Design review of a nanobody against a Prevotellaceae diphosphokinase

The target is 2-amino-4-hydroxy-6-hydroxymethyldihydropteridine diphosphokinase from Prevotellaceae: MMHSVIISLASNHDAKQNLNEARRCLAQIFSNVKYSNELLTDPINAKRKDKYLNQLAQFESAFDAEQINSRLKAVEQQIGRTDEDRQQGIVRIDLDLLQHDEQRYHLKDWERPYVQKLLPEL

The starting nanobody is: EVQLVESGGGQVETGGSLRLSCQASGSTSSITASAWFRQRPGKEREFVATIIYIFNYITYGSSVKGRFTISRDNAKSTVYLQMNSLKPEDTAVYYCYAETATGESWGQGTQVTVSS

Structure prediction before any mutation:
């Protein structure tokens, strides 16, 4: 059974390059991924002033939410995530599962204006 | 386009072992990940194991972890599922699954029956 999936992509460091690399990786582990436009936002409660570049993606998958999350973490690891980056507030890539069929995740993110703005583009 | 054919199913006693094979043909170089799913009697199709080629990444469903092993022979375009310590609840049709950037392919399934 194929499940409908929505994820978010975000980066505040080399953001264009890192989102491009994330999309390349996603295309190799999921099929027919559809993307919204990219959208810059200001950081929320962040100590860094760097803007985030955000994007939503939608696809269908045979995998449940646990396996989707596992695959997203693998892509994050592939692009790079170090303790030093975390300490400095650097987010090279952040991939979050927002919806799997009727189940929503990261509920506070659903209230953010950028999510509401980008969803209709999917 | 990719076609998948499973083999190696059959009947086995509780505690026994079977090795399933999934032979891919067609545009096999386009495959980026493979998986096994199963459908037990009266249940929905469920995840068993996956291997993602570019990340060298393998995971298993919780009910089979430690008993089943997925592996790949790229030269033969074949993915295997070694099933050890089989239980009656492992009785199912096992499906091979492959992903490409433009779609997915499913095998026709092979029956595994584990007798008490």
């Amino acid at each position: 059974m194929m499940h409908s999936v929505i994820i978010s992509l975000a980066s505040n460091h080399d953001a264009k390059q890192n989102l491009n690399e994330a999309r390349r990786c996603l295309a190799q582990i999921f099929s027919n991924v559809k993307y919204s436009n990219e959208l810059l936002t200001d950081p929320i409660n962040a100590k860094r002033k760097d803007k985030y570049l955000n994007q939503l993606a939608q696809f269908e998958s045979a995998f449940d939410a646990e396996q989707i999350n596992s695959r997203l973490k693998a892509v994050e690891q592939q692009i790079g995530r170090t303790d030093e980056d975390r300490q400095q507030g650097i987010v090279r890539i952040d991939l979050d599962l927002l919806q799997h069929d009727e189940q929503r995740y990261h509920l506070k993110d659903w209230e953010r204006p950028y999510v509401q703005k980008l969803l209709p583009e999917l | 386009e990719v076609q998948l054919v499973e083999s190696g199913g059959g009947q086995v006693e509780t505690g026994g072992s079977l090795r399933l094979s999934c032979q891919a043909s067609g545009s096999t170089s386009s495959i980026t990940a493979s998986a096994w799913f199963r459908q037990r009697p009266g249940k929905e199709r469920e995840f068993v194991a996956t291997i993602i080629y570019i990340f060298n990444y393998i995971t298993y469903g919780s009910s089979v972890k430690g008993r089943f092993t997925i592996s790949r022979d790229n030269a033969k375009s074949t993915v295997y599922l070694q099933m050890n310590s089989l239980k009656p609840e492992d009785t199912a049709v096992y499906y091979c699954y492959a992903e490409t950037a433009t779609g997915e392919s499913w095998g026709q399934g092979t029956q595994v029956t584990v007798s008490s």

The site on the target includes a largely nonpolar patch on two helices (Cys25, Gln28, Ile29, Ala74, Val75, Gln78), which the binder's CDR2 covers, with target Arg71 nearby. Framework aromatics surround target loop residues Ala62 and Phe63, and the CDR3 backbone hydrogen-bonds to target Ser31 and Asn32. Numbering is sequential along each chain, following no antibody scheme. Every verdict on binding, like every structure, comes from computation rather than measurement.

Round 1 changes binder Ala35, which rests against target Phe63, to Arg. With the starting design as reference, predicted binding is equivalent, and alanine stays. The binder adopts a different pose, in which Arg35 forms a salt bridge with target Glu66 but lies near target Arg71. Attraction and repulsion may cancel.

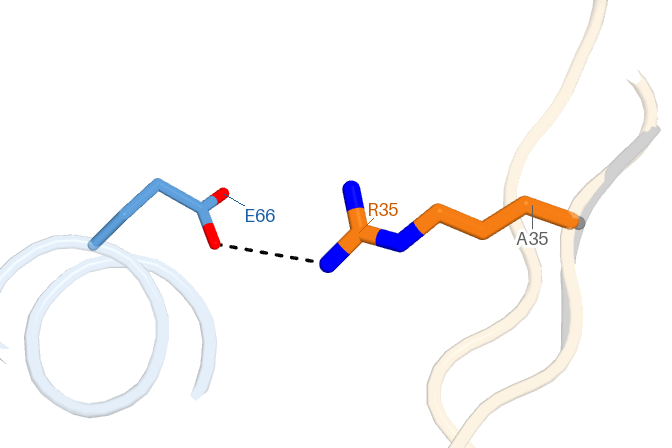
Ala35 to Arg near target Glu66, with the old binder laid onto the new pose, the old side chain gray, the new orange and the target blue. Here and below, any dashes link polar atoms that lie close in one sampled model; the text goes by what most predictions agree on, which may be fewer bonds.

Round 2 changes Ala101 to Pro and Glu104 to Tyr in CDR3. The alanine shares a backbone hydrogen bond with target Asn32, and the glutamate touches target Met2. Checked in silico, the pair looks like an upgrade and becomes the running best. Both contacts persist. Proline may stiffen the loop, and tyrosine may suit the nonpolar methionine better, but their contributions cannot be separated.

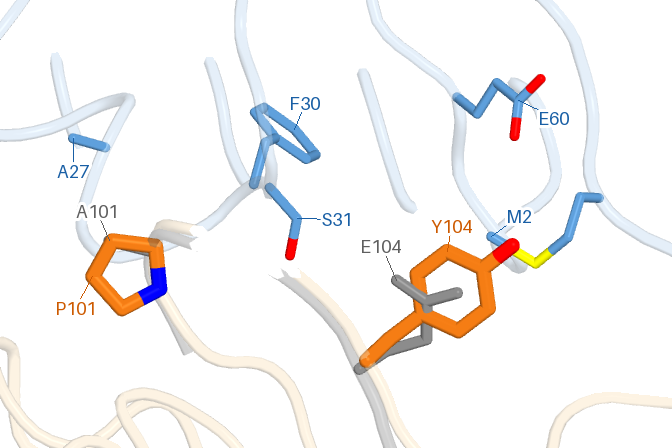
Ala101 to Pro and Glu104 to Tyr, with target Met2, Phe30, Ser31 and Glu60.

Round 3 changes binder Thr28, a CDR1 residue with no lasting target contact, to Ile. The variant is expected to bind on par with the running best and is set aside. Isoleucine also makes no stable contact, which probably explains the tie.

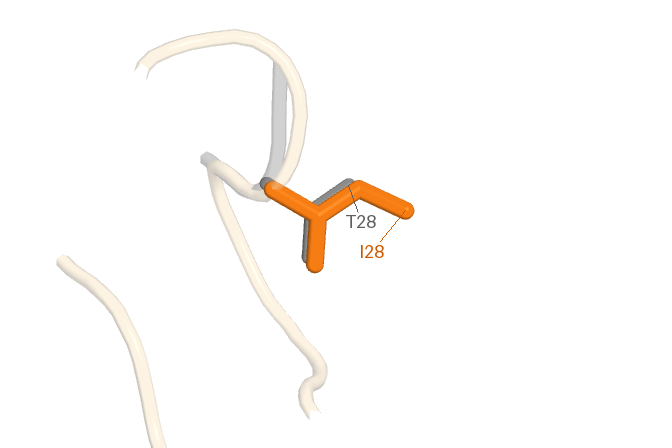
Thr28 to Ile, with no target residue close enough to draw.

Round 4 changes binder Phe55 to Val and Thr100 to Leu. The ring lies against target Cys25, Ala74, Val75 and Gln78, while the threonine backbone bonds to target Ser31. In the model, the pair seems unfavorable to binding and is dropped. Leu100 keeps the bond, but Val55 only grazes Gln78, so lost helix coverage is the likelier cause.

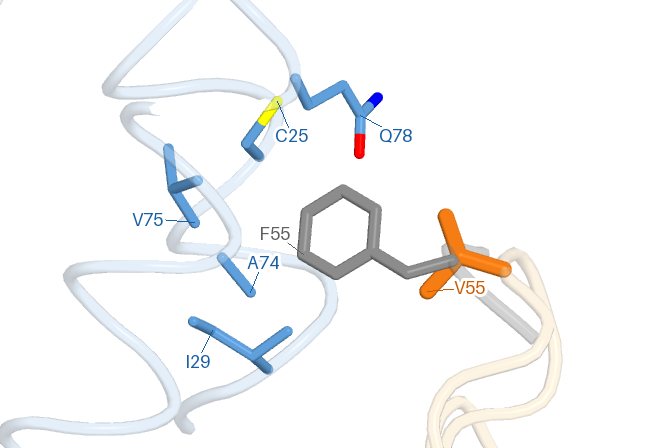
Phe55 to Val, with target Cys25, Ile29, Ala74, Val75 and Gln78.

Round 5 changes Tyr97 to Ala and Pro101 to Arg in CDR3. The tyrosine contacts target Ala62 and Phe63, and the proline bonds to the target's Asn32 backbone. The change is predicted to hurt binding badly and is rejected. In an altered pose, Ala97 has no stable contact and Arg101 meets Phe63. Losing both anchors may account for the shift.

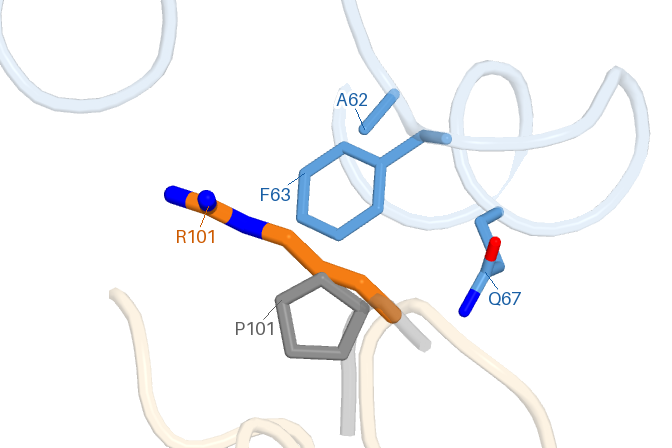
Pro101 to Arg, with target Ala62, Phe63 and Gln67 and the old binder laid onto the new pose.

Round 6 changes Ile52 to Pro and Phe55 to Val in CDR2. The isoleucine touches target Ile29 and Arg71, and the ring spans the helical patch. The computed outcome is a greatly destabilized complex, so neither is kept. The binder cannot be placed reliably, leaving no contacts to interpret, though proline could plausibly distort CDR2.

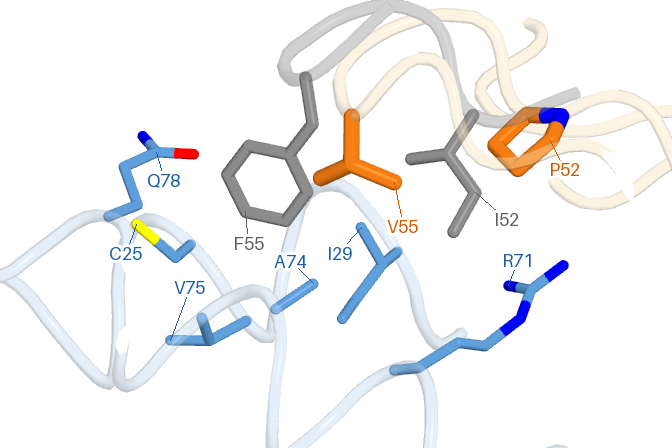
Ile52 to Pro and Phe55 to Val, with target Ile29, Arg71, Ala74 and Val75.

Round 7 changes binder Ala33, which just brushes target Arg71, to Arg, and Phe55, on the helical patch, to Met. Against the running best, predicted binding is far worse, and the pair is discarded. Arg33 reaches target Gln28 through Ser31, hydrogen-bonding to both, but sits near the positive Arg71. Met55 touches only target Ile29, and binder Thr32 and Gly103 lose their hydrogen bonds. Repulsion and the missing ring may outweigh the gains.

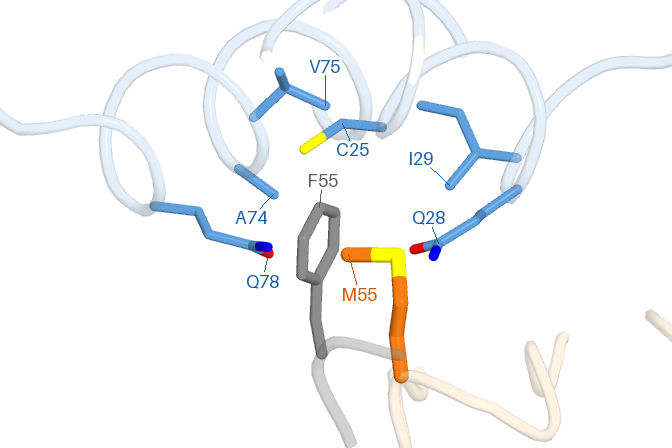
Phe55 to Met, with target Cys25, Ile29, Ala74 and Val75.

Round 8 changes binder Ile52 to Lys and Ile54 to Pro. The first contacts target Ile29 and Arg71, the second target Gln28. Checked in silico, this looks like a severe downgrade and is dropped. No trustworthy pose emerges, so charge repulsion from Arg71 and a kinked loop are only guesses.

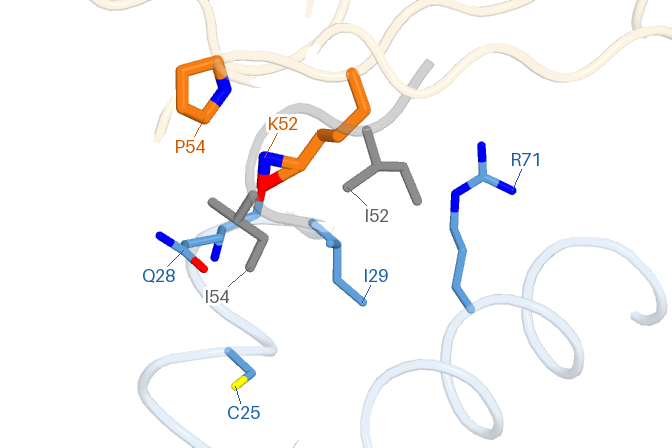
Ile52 to Lys and Ile54 to Pro, with target Cys25, Gln28, Ile29 and Arg71.

Round 9 changes binder Pro101 to Ser and Thr102 to Pro, where both backbones bond to target Asn32. The variant is expected to match the running best and is not adopted. Both bonds go, while binder Glu99 gains contacts with target Ile29 and Ser31, and binder Tyr57 with target Ser70, perhaps in compensation.

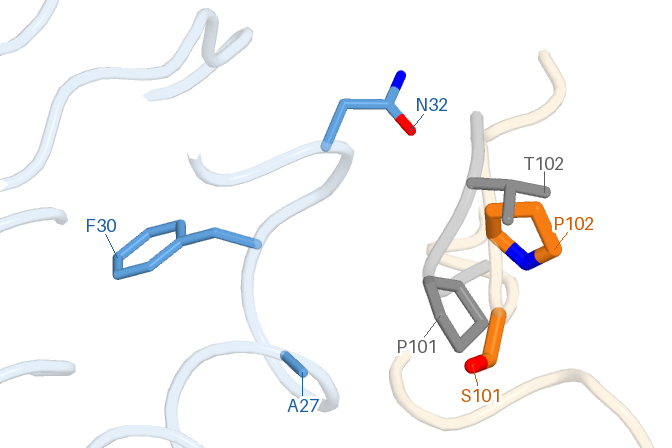
Pro101 to Ser and Thr102 to Pro, with target Ala27, Phe30 and Asn32.

Round 10 changes binder Ile52, against target Ile29 and Arg71, to Val, and Phe55, on the helical patch, to Val. Modelled in the running best, the pair seems unfavorable and is left out. Val52 keeps both partners, but Val55 hardly reaches target Ala74 and Gln78, again suggesting that the ring matters.

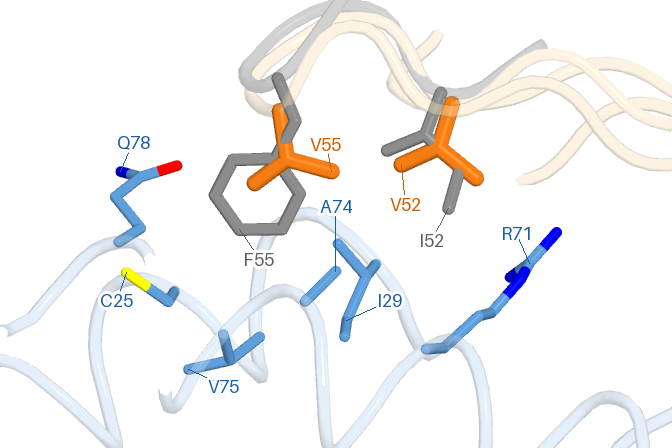
Ile52 to Val and Phe55 to Val, with target Ile29, Arg71, Ala74 and Gln78.

Round 11 changes binder Gly103, whose backbone bonds to target Ser31, to Ser. The substitution is predicted to be neutral, and glycine stays. The bond survives, presumably because it needs no side chain. A new hydrogen bond from binder Tyr104 to target Glu60 brings no evident benefit.

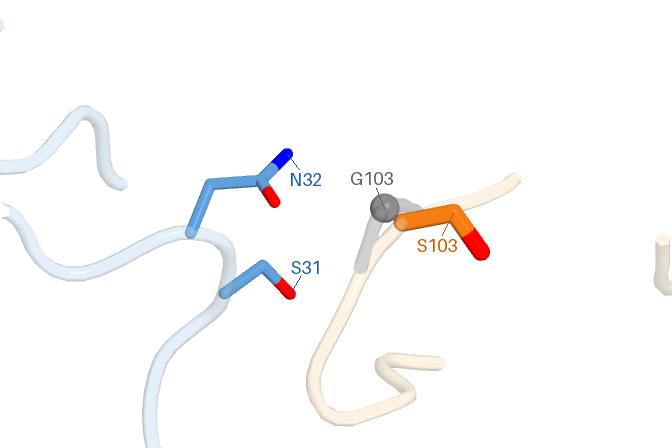
Gly103 to Ser, with target Ser31 and Asn32.

Round 12 changes Ala33 in CDR1, in glancing contact with target Arg71, to Val. The computed outcome is a more stable complex, which becomes the running best. Val33 nestles against target Ile29 and Phe63, and binder Glu99 bonds to target Ser31. Filling a small nonpolar gap apparently outweighs the loss of hydrogen bonds to target Gln28 and Arg71 and of Phe55's contact with target Cys25.

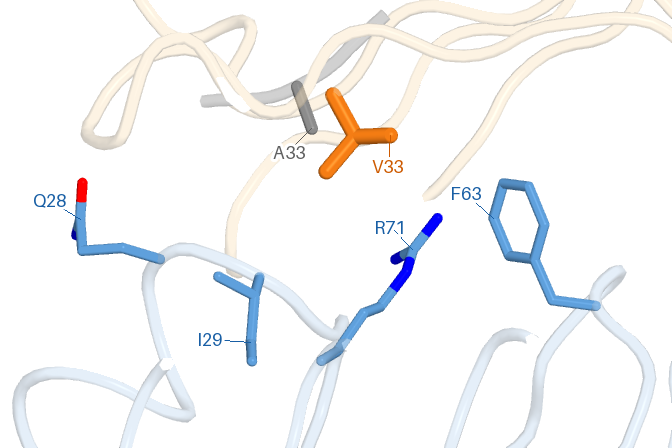
Ala33 to Val, with target Gln28, Ile29, Phe63 and Arg71.

Round 13 changes Ile54 to Phe and Tyr57 to Gln in CDR2. The isoleucine touches target Gln28, and the tyrosine skims target Ser70. Against the running best, predicted binding is better, and both are carried forward. Phe54 spreads over target Cys25, Gln28, Ile29 and Gln78, taking the last over from binder Phe55, while Gln57 has no lasting contact. Broader coverage by the ring is a plausible reason, though neither substitution is tested alone.

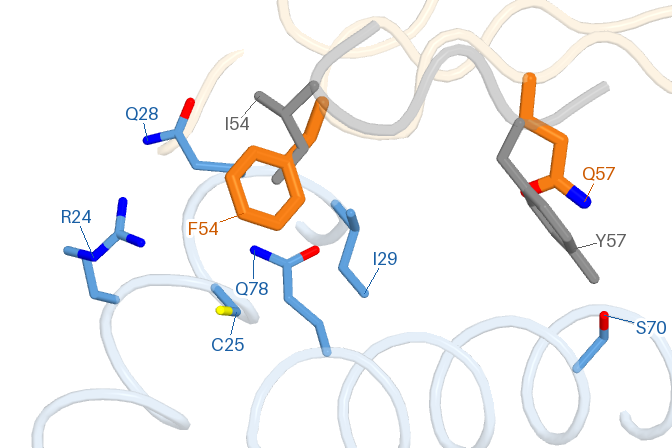
Ile54 to Phe and Tyr57 to Gln, with target Cys25, Gln28, Ile29, Ser70 and Gln78.

Round 14 changes binder Ile52, still against target Ile29 and Arg71, to Pro. The substitution is predicted to hurt binding severely and is rejected. Pro52 holds neither partner, and binder Phe54 loses target Cys25, Ile29 and Gln78. This suggests that residue 52 also positions the rest of CDR2.

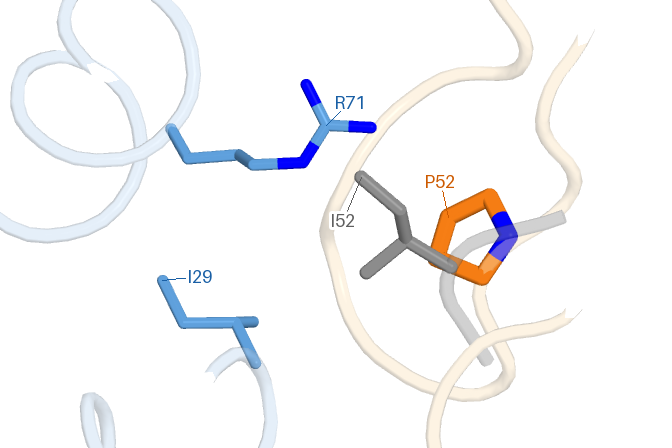
Ile52 to Pro, with target Ile29 and Arg71.

Round 15 changes binder Val33, between target Ile29 and Phe63, to Gln, and Pro101, bonded to target Asn32, to Ile. The computed outcome is a less stable complex, and neither is kept. Gln33 retains Phe63 and hydrogen-bonds to target Arg71 and the Ile29 backbone, while Ile101 keeps its bond and adds target Ala27. However, binder Phe54 slips off target Ile29 and Gln78, which may cost more than the new bonds repay.

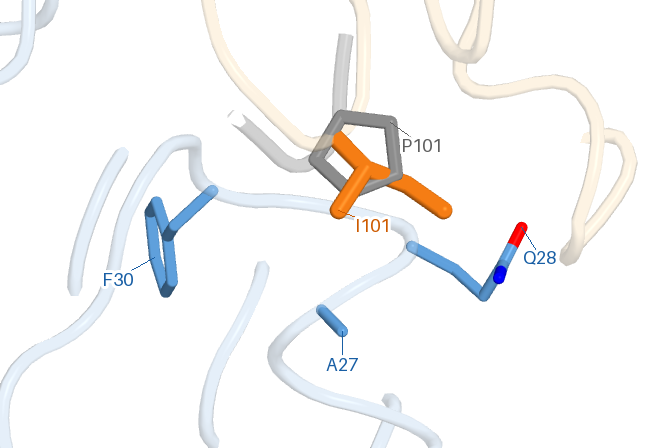
Pro101 to Ile, with target Ala27, Gln28 and Phe30.

Round 16 changes binder Val33, in contact with target Ile29 and Phe63, to Tyr. The variant is expected to bind much more weakly than the running best and is dropped. Tyr33 has the same partners, but binder Ile52 and Phe54 lose Ile29, and binder Ala35 loses Phe63. The large ring probably wedges its neighbors away.

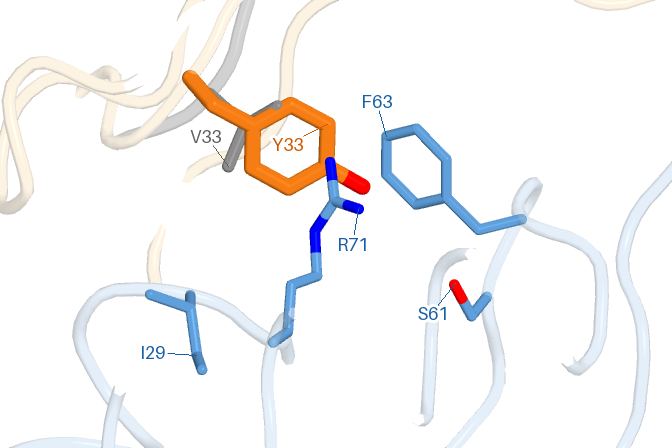
Val33 to Tyr, with target Ile29, Ser61, Phe63 and Arg71.

Round 17 changes binder Phe54 to Arg and Pro101 to Gly. The ring covers target Cys25, Gln28, Ile29 and Gln78, and the proline bonds to target Asn32. In the model, the pair seems unfavorable and is set aside. Arg54 forms a salt bridge with target Glu21 and a hydrogen bond with Gln28, but leaves the ring's other partners. Gly101 keeps its bond, while binder Thr100 and Tyr104 lose theirs. Reduced nonpolar contact and a looser CDR3 may both contribute.

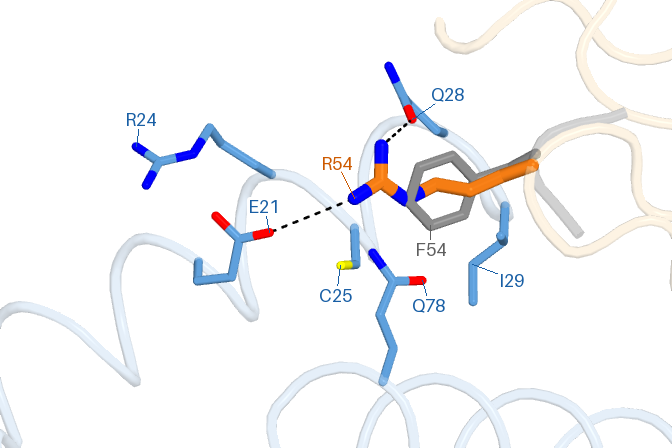
Phe54 to Arg, with target Glu21, Cys25, Gln28, Ile29 and Gln78.

Round 18 changes binder Thr50, beside target Phe63, to Ser, and Phe54, on the helical patch, to Trp. The change is predicted to hurt binding and is not adopted. Ser50 still meets Phe63, and Trp54 keeps the old ring's partners except target Ile29. Tryptophan may fit less snugly, though the missing threonine methyl could also matter.

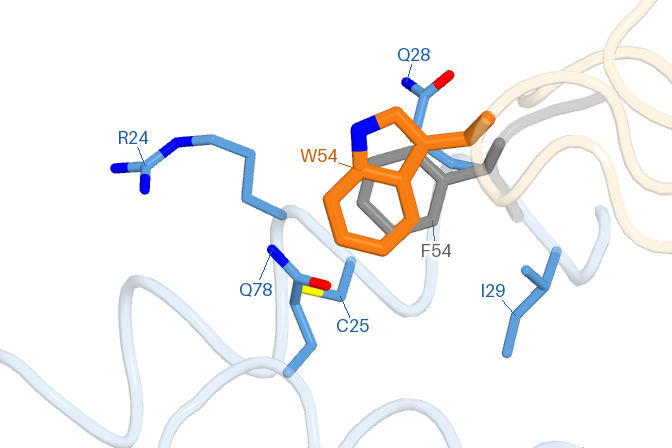
Phe54 to Trp, with target Cys25, Gln28, Ile29 and Gln78.

Round 19 changes binder Phe55, now against target Ile29, Ala74 and Val75, to Asn, and Pro101, bonded to target Asn32, to Gly. The computed outcome is a destabilized complex, and the running best stands. Asn55 only brushes target Ala74 and Gln78. Gly101 keeps its bond, but binder Thr100 again loses target Ser31. A small polar residue probably covers the patch poorly, and glycine may add flexibility.

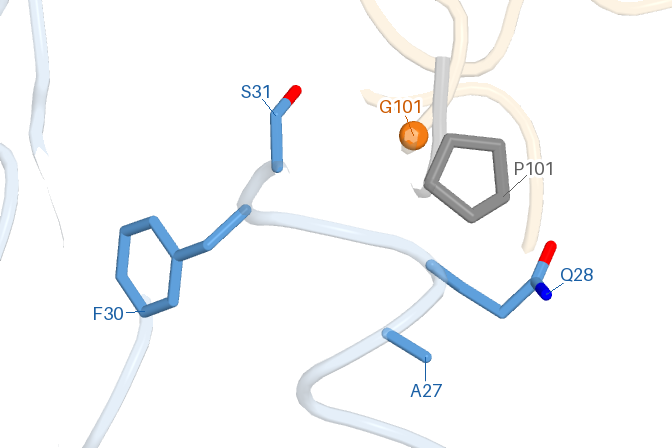
Pro101 to Gly, with target Ala27, Gln28, Phe30 and Ser31.

The best design overall comes from round 13 and is predicted to bind far better than the start, with a confidently modelled interface. It carries Ala33 to Val, Ile54 to Phe, Tyr57 to Gln, Ala101 to Pro and Glu104 to Tyr.

Its sequence is: EVQLVESGGGQVETGGSLRLSCQASGSTSSITVSAWFRQRPGKEREFVATIIYFFNQITYGSSVKGRFTISRDNAKSTVYLQMNSLKPEDTAVYYCYAETPTGYSWGQGTQVTVSS

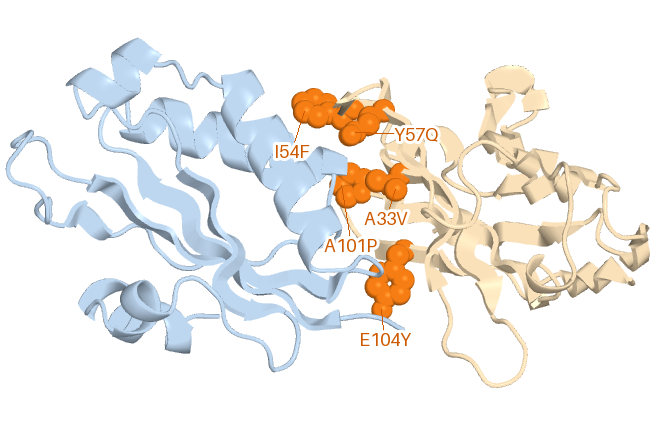
The final complex, with the target pale blue, the binder pale orange and side chains that differ from the start as orange spheres.

The predictions favor a close nonpolar fit around target Ile29 and Phe63 and across the helices. On the binder, that means a small branched residue at 33, isoleucine at 52, and phenylalanines at 54 and 55. The evidence is cleanest at 33 and 52, where single substitutions are tested. Binder Tyr97 and the untested Phe37, Phe47 and Trp106 enclose target Ala62 and Phe63. CDR3 holds target Ser31 and Asn32 through its backbone and tolerates some variation, with Pro101 and Tyr104 favored as a pair.

The predictions argue against tyrosine at binder position 33 and proline at 52. Less directly, from paired substitutions, they disfavor long polar residues at 33, lysine at 52, glycine at 101, and replacing Phe54, Phe55 or Tyr97. Added hydrogen bonds and salt bridges do not appear to make up for lost nonpolar contact on the target's helices.